# Substitutions in a minibinder against a bacterial toxin

The target was a bacterial toxin, or possibly one domain of it.

Target sequence: MDIHHTARRHGIDDETILHAINHALTVIDLEPDADPPKVLAIGPDHAGNLLEIVWLELAEGAELVIHAMPLRQVFYDLLGPPREDTL

Starting binder: SRERSERRVRINLENRRPWAETVLRRDFPGMSDAEVRRVVDEMMREMREKARSPREAMAIFLRHMRELAQ

All structures and outcomes were computed rather than measured, each effect coming from a comparison of predicted interfaces.

## Step 1: R16D

Binder Arg16, in helix 1, lay against target Leu25 and hydrogen-bonded to Thr26. R16D was predicted to be strongly affinity-reducing and was discarded. No reliable pose emerged. The short, charged aspartate probably could not cover the leucine as the long arginine had.

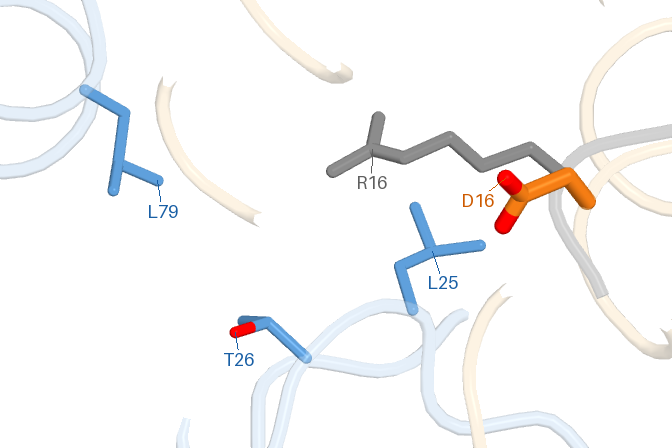
R16D near target Leu25, Thr26 and Leu79, with the old side chain gray, the new one orange and target residues blue. These views use one predicted model apiece and draw its polar contacts as dashes; the text follows the consensus of the predictions, so the two can differ.

## Step 2: W19F/R55E

Binder Trp19, in helix 1, nestled against target Leu25, Pro44, Gly48 and Leu50 and hydrogen-bonded to the Gly48 backbone. Binder Arg55, in helix 3, touched target Leu79 and Gly80. When W19F/R55E was introduced, the predicted complex was tighter, and this became the running best.

In a shifted pose, Phe19 kept the same packing partners without the hydrogen bond, while Glu55 made no lasting contact. A phenyl ring apparently sufficed for this nonpolar patch, although neither substitution could be credited alone.

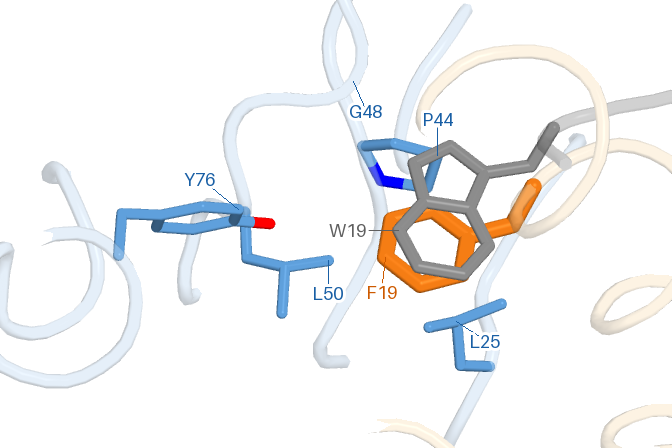
W19F with target Leu25, Pro44, Gly48 and Leu50.

## Step 3: N12Y

Asn12, in the binder's strand, touched target Leu25 and hydrogen-bonded to the backbone of Leu25 and Thr26. For the binder carrying N12Y, predicted association was strongly disfavored relative to the running best, so Asn12 stayed. The variant could not be placed with confidence, perhaps because a bulky ring did not fit so near the target strand.

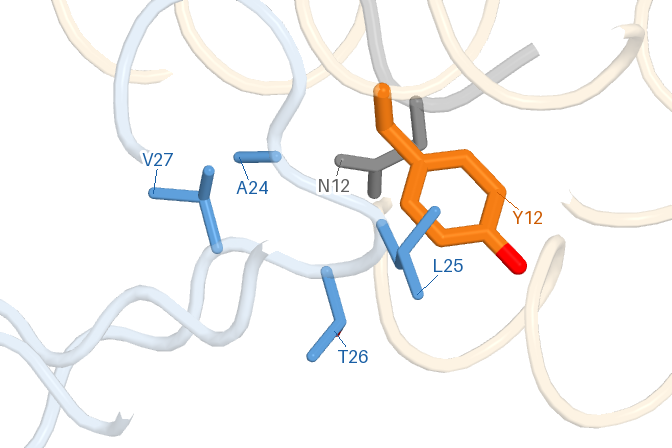
N12Y beside target Ala24 through Val27.

## Step 4: R26L

Binder Arg26, in helix 1, hydrogen-bonded to target Asn49 and the Ala47 backbone. The prediction classified R26L as strongly affinity-reducing, and it was dropped. The binder's position became uncertain. Leucine's side chain cannot donate hydrogen bonds, so an anchor to this target loop was probably lost.

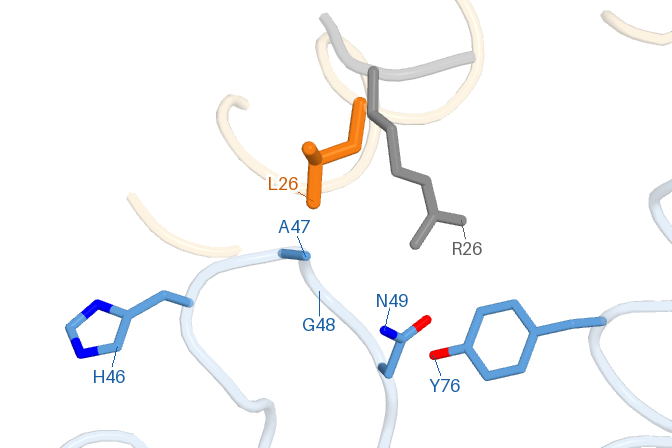
R26L laid onto the earlier design's pose, near target His46 through Asn49.

## Step 5: R16W

Binder Arg16 still rested on target Leu25, hydrogen-bonding to its backbone and to Thr26. With R16W introduced, the modelled complex was tighter, and the substitution was kept.

Trp16 lay against Leu25 without those hydrogen bonds. Elsewhere, binder Asn12 gained a backbone bond with target Leu25, binder Arg8 a hydrogen bond to target Asp29, and binder Met58 contact with target Leu50. Together with the aspartate result, this suggested that nonpolar coverage mattered most at position 16.

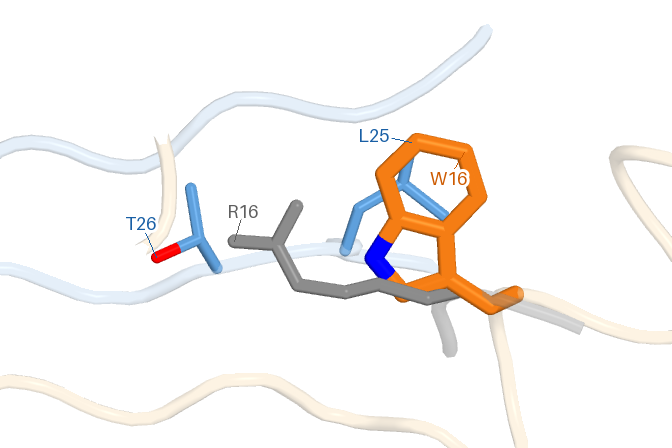
R16W beside target Leu25 and Thr26.

## Step 6: R26S

Serine replaced binder Arg26, the partner of target Ala47 and Asn49. For the R26S binder, computed association was far less favorable than for the running best, which stood. Ser26 made no stable contact, and the pose shifted. Since both leucine and serine fared badly, the site seemed to require reach as well as hydrogen-bond donors.

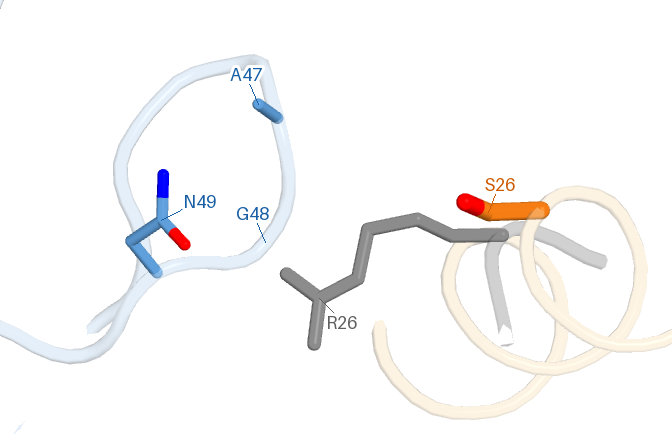
R26S with target Ala47, Gly48 and Asn49.

## Step 7: N15D

Binder Asn15, in helix 1, sat against target His23 and Ala24 and hydrogen-bonded to the Ala24 backbone. N15D was predicted to be affinity-reducing and was not kept. Asp15 touched only His23. Aspartate matches asparagine in size but cannot donate to a backbone carbonyl, which probably explained the loss.

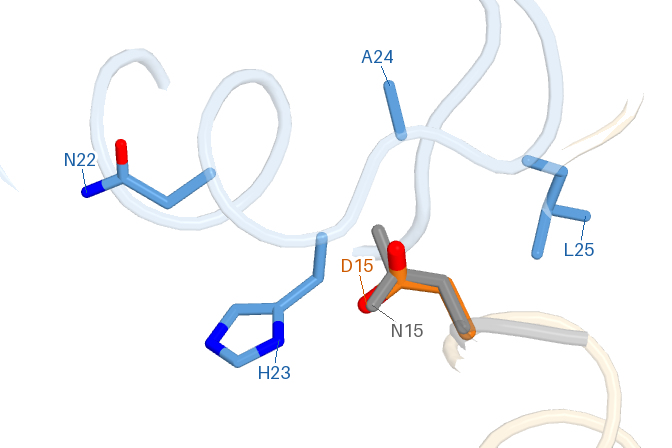
N15D beside target Asn22 through Leu25.

## Step 8: P18E

Binder Pro18, in helix 1, had no consistent target contact. When P18E was introduced, the complex was predicted to be tighter, giving a new running best. Glu18 only grazed target His23, while binder Arg10 gained packing against target Val27. Removing proline may have steadied the helix, but the contacts did not settle the cause.

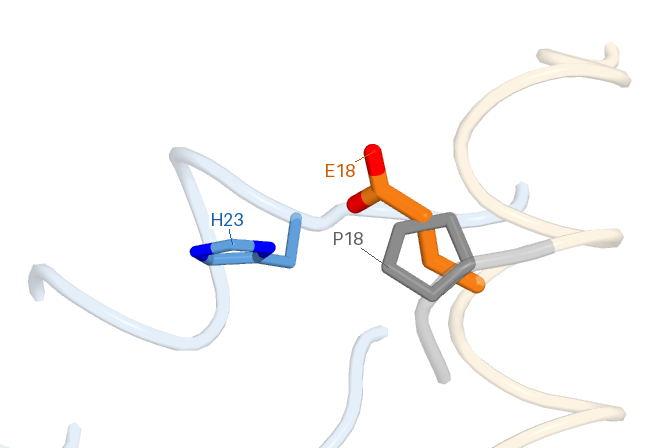
P18E near target His23.

## Step 9: I11M

Ile11, in the binder's strand, brushed target Leu25. For the binder carrying I11M, predicted association was on par with the running best, and isoleucine stayed. Met11 made only glancing contact with target Leu25 and Thr26, suggesting that neither side chain contributed much to the interface.

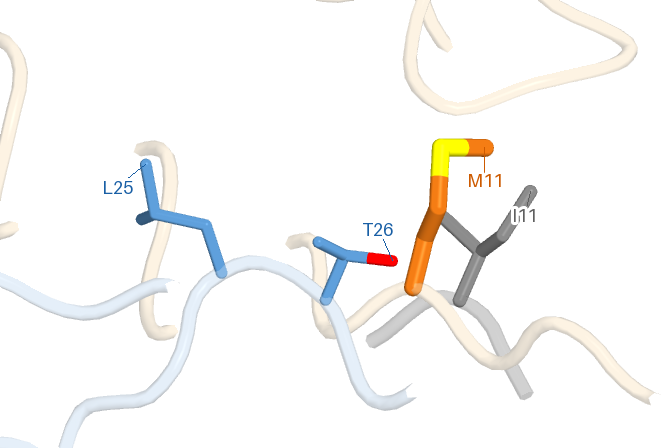
I11M with target Leu25 and Thr26.

## Step 10: R66E

Binder Arg66, in helix 3, lightly touched target Gly80 and Pro82. R66E was classified as affinity-neutral in the prediction and was not carried forward. Glu66 had no persistent contact, so this position was probably too peripheral for its charge to matter.

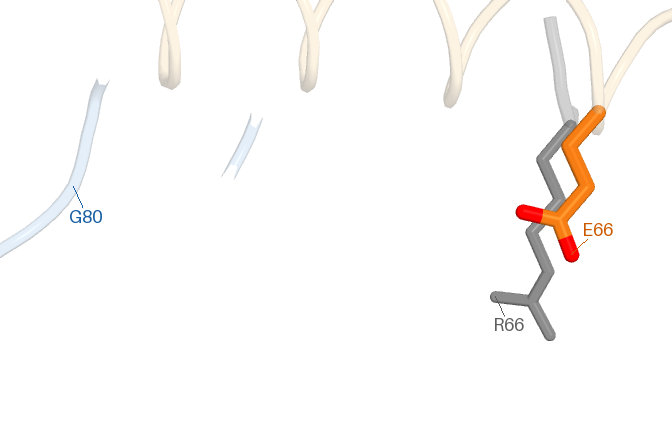
R66E near target Gly80.

## Step 11: N15L/T22N

In helix 1, binder Asn15 engaged target His23 and Ala24, while binder Thr22 skimmed target Gly48. When N15L/T22N was introduced, the predicted complex was much weaker, and the pair was rejected. No dependable pose remained. Loss of the Asn15 amide was a plausible cause, given N15D, but T22N may have contributed.

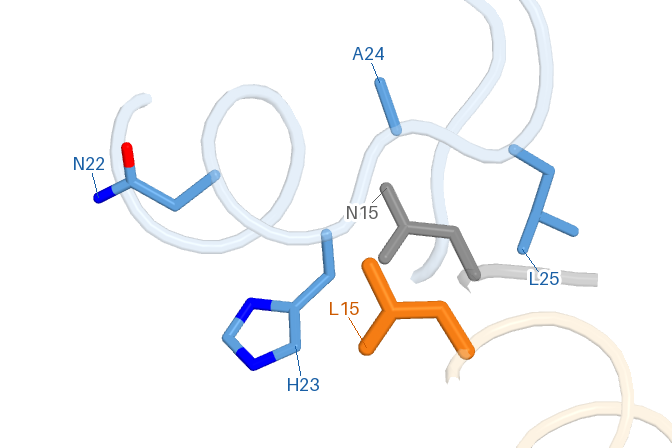
N15L beside target Asn22 through Leu25.

## Step 12: N15Y

Tyrosine replaced binder Asn15, which was hydrogen-bonded to the target's Ala24 backbone. For the N15Y binder, modelled association was strongly disfavored, leaving the running best unchanged.

Tyr15 instead bonded to the target's Asn22 backbone and lay against Asn22 and His23. The pose shifted, separating binder Val9 and Arg10 from target Ile28 and Val27, respectively. Position 15 apparently needed a donor compact enough to preserve the strand pairing.

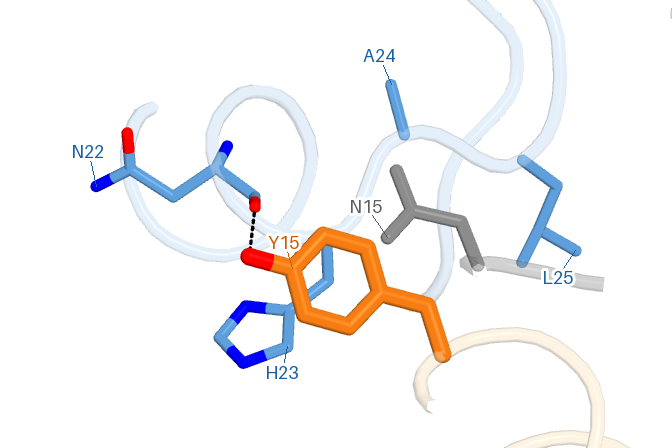
N15Y with target Asn22 through Leu25.

## Step 13: F19D/L62P

Binder Phe19 covered target Leu25, Pro44, Gly48 and Leu50, and binder Leu62, in helix 3, touched target Tyr76 and Leu79. F19D/L62P was predicted to be affinity-reducing and was set aside.

In a different pose, Asp19 hydrogen-bonded to target His23 and touched Pro44, while Pro62 met target Thr26. A carboxylate probably suited the nonpolar patch poorly, and proline may have distorted helix 3, but the effects could not be separated.

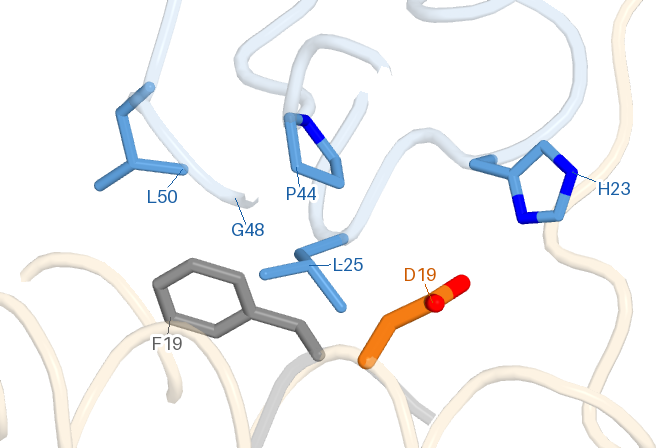
F19D with target His23, Leu25, Pro44, Gly48 and Leu50.

## Step 14: R8G/A57L

Binder Arg8, in the loop before the strand, shared a backbone hydrogen bond with target Asp29. Binder Ala57, in helix 3, had no regular target partner. With R8G/A57L introduced, the computed complex was tighter, and both substitutions were kept.

Gly8 retained the backbone bond and Leu57 made no lasting target contact, so the contacts did not explain the gain. Glycine may have relaxed the loop, or leucine may have stabilized the binder's fold.

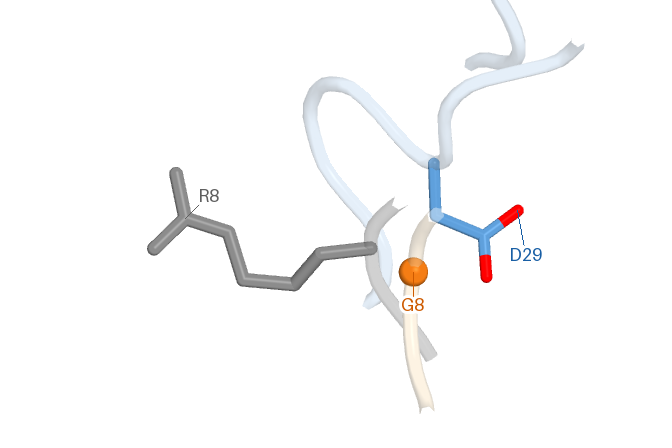
R8G beside target Asp29.

## Step 15: T22K

Binder Thr22 made faint contact with target His46, Ala47 and Gly48. For the binder carrying T22K, association was predicted to match the running best, and threonine stayed. Lys22 hydrogen-bonded to the His46 backbone and rested on Gly48. The cost of ordering and desolvating lysine may have offset these contacts.

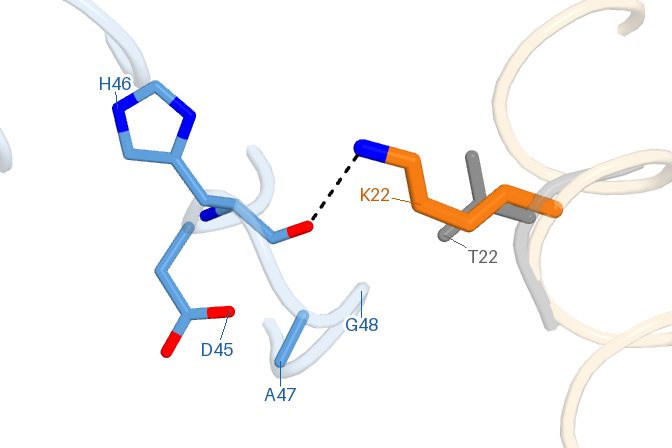
T22K near target Asp45 through Gly48.

## Step 16: R10Q/N12D

In the binder's strand, Arg10 and Asn12 formed backbone hydrogen bonds with target Val27 and Leu25, respectively. Arg10 also leaned on Val27 and formed a salt bridge with target Asp29. The prediction classified R10Q/N12D as affinity-reducing, and the pair was dropped.

Both backbone bonds survived, but Gln10 lacked the packing and salt bridge. That loss was a plausible cause, although the new charge at Asp12 could also have mattered.

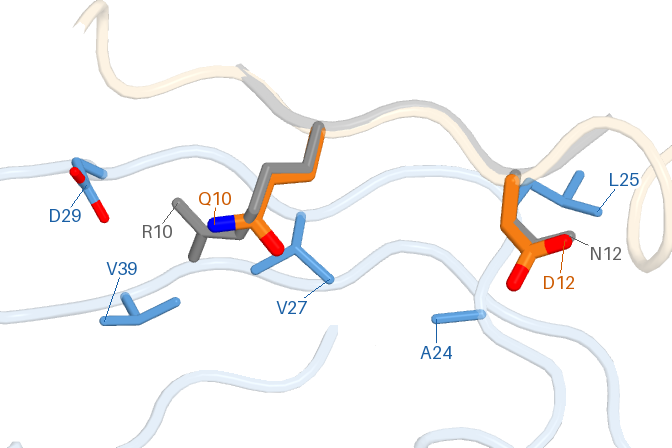
R10Q/N12D with target Ala24, Leu25, Val27, Asp29 and Val39.

## The resulting design

The overall best was the design from step 14, carrying R8G/R16W/P18E/W19F/R55E/A57L. Its interface was confidently modelled, and its predicted binding was far better than that of the starting binder.

Final binder: SRERSERGVRINLENWREFAETVLRRDFPGMSDAEVRRVVDEMMREMREKARSPEELMAIFLRHMRELAQ

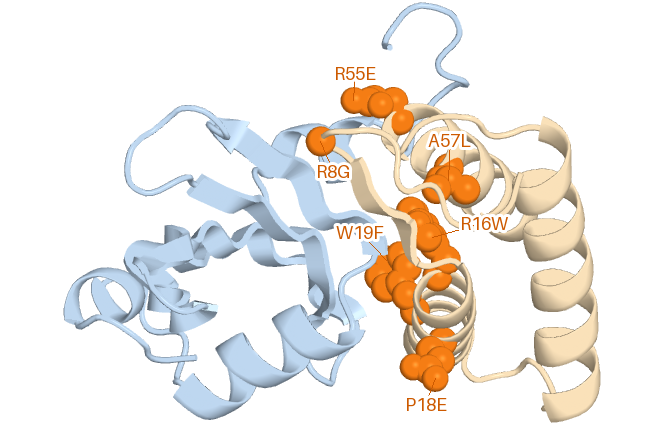
The whole final complex, with the target pale blue, the binder pale orange and side chains that differ from the start as orange spheres.

## What the predictions favor

The predictions favor a binder whose backbone at positions 8, 10 and 12 pairs with target Asp29, Val27 and Leu25. Glycine suffices at 8, arginine at 10 adds packing and a salt bridge, and a compact asparagine suits 12.

In helix 1, they favor aromatic side chains over the target's nonpolar patch: Trp16 on Leu25, and Phe19 on Leu25, Pro44, Gly48 and Leu50. Hydrogen-bond donors flank these rings, with the small Asn15 meeting the target backbone at His23 and Ala24, and the long Arg26 reaching target Ala47 and Asn49. Glutamate is preferred to proline at binder position 18, where it hydrogen-bonded to target His23 in the final model.

The binder changes to avoid are bulky rings at 12 or 15, aspartate at 15 or 16, and shorter side chains at 26. Aspartate at 19, proline at 62 and loss of Arg10 are also suspect, though each was tested only alongside another substitution. The single substitutions at 11, 22 and 66 offered no predicted advantage.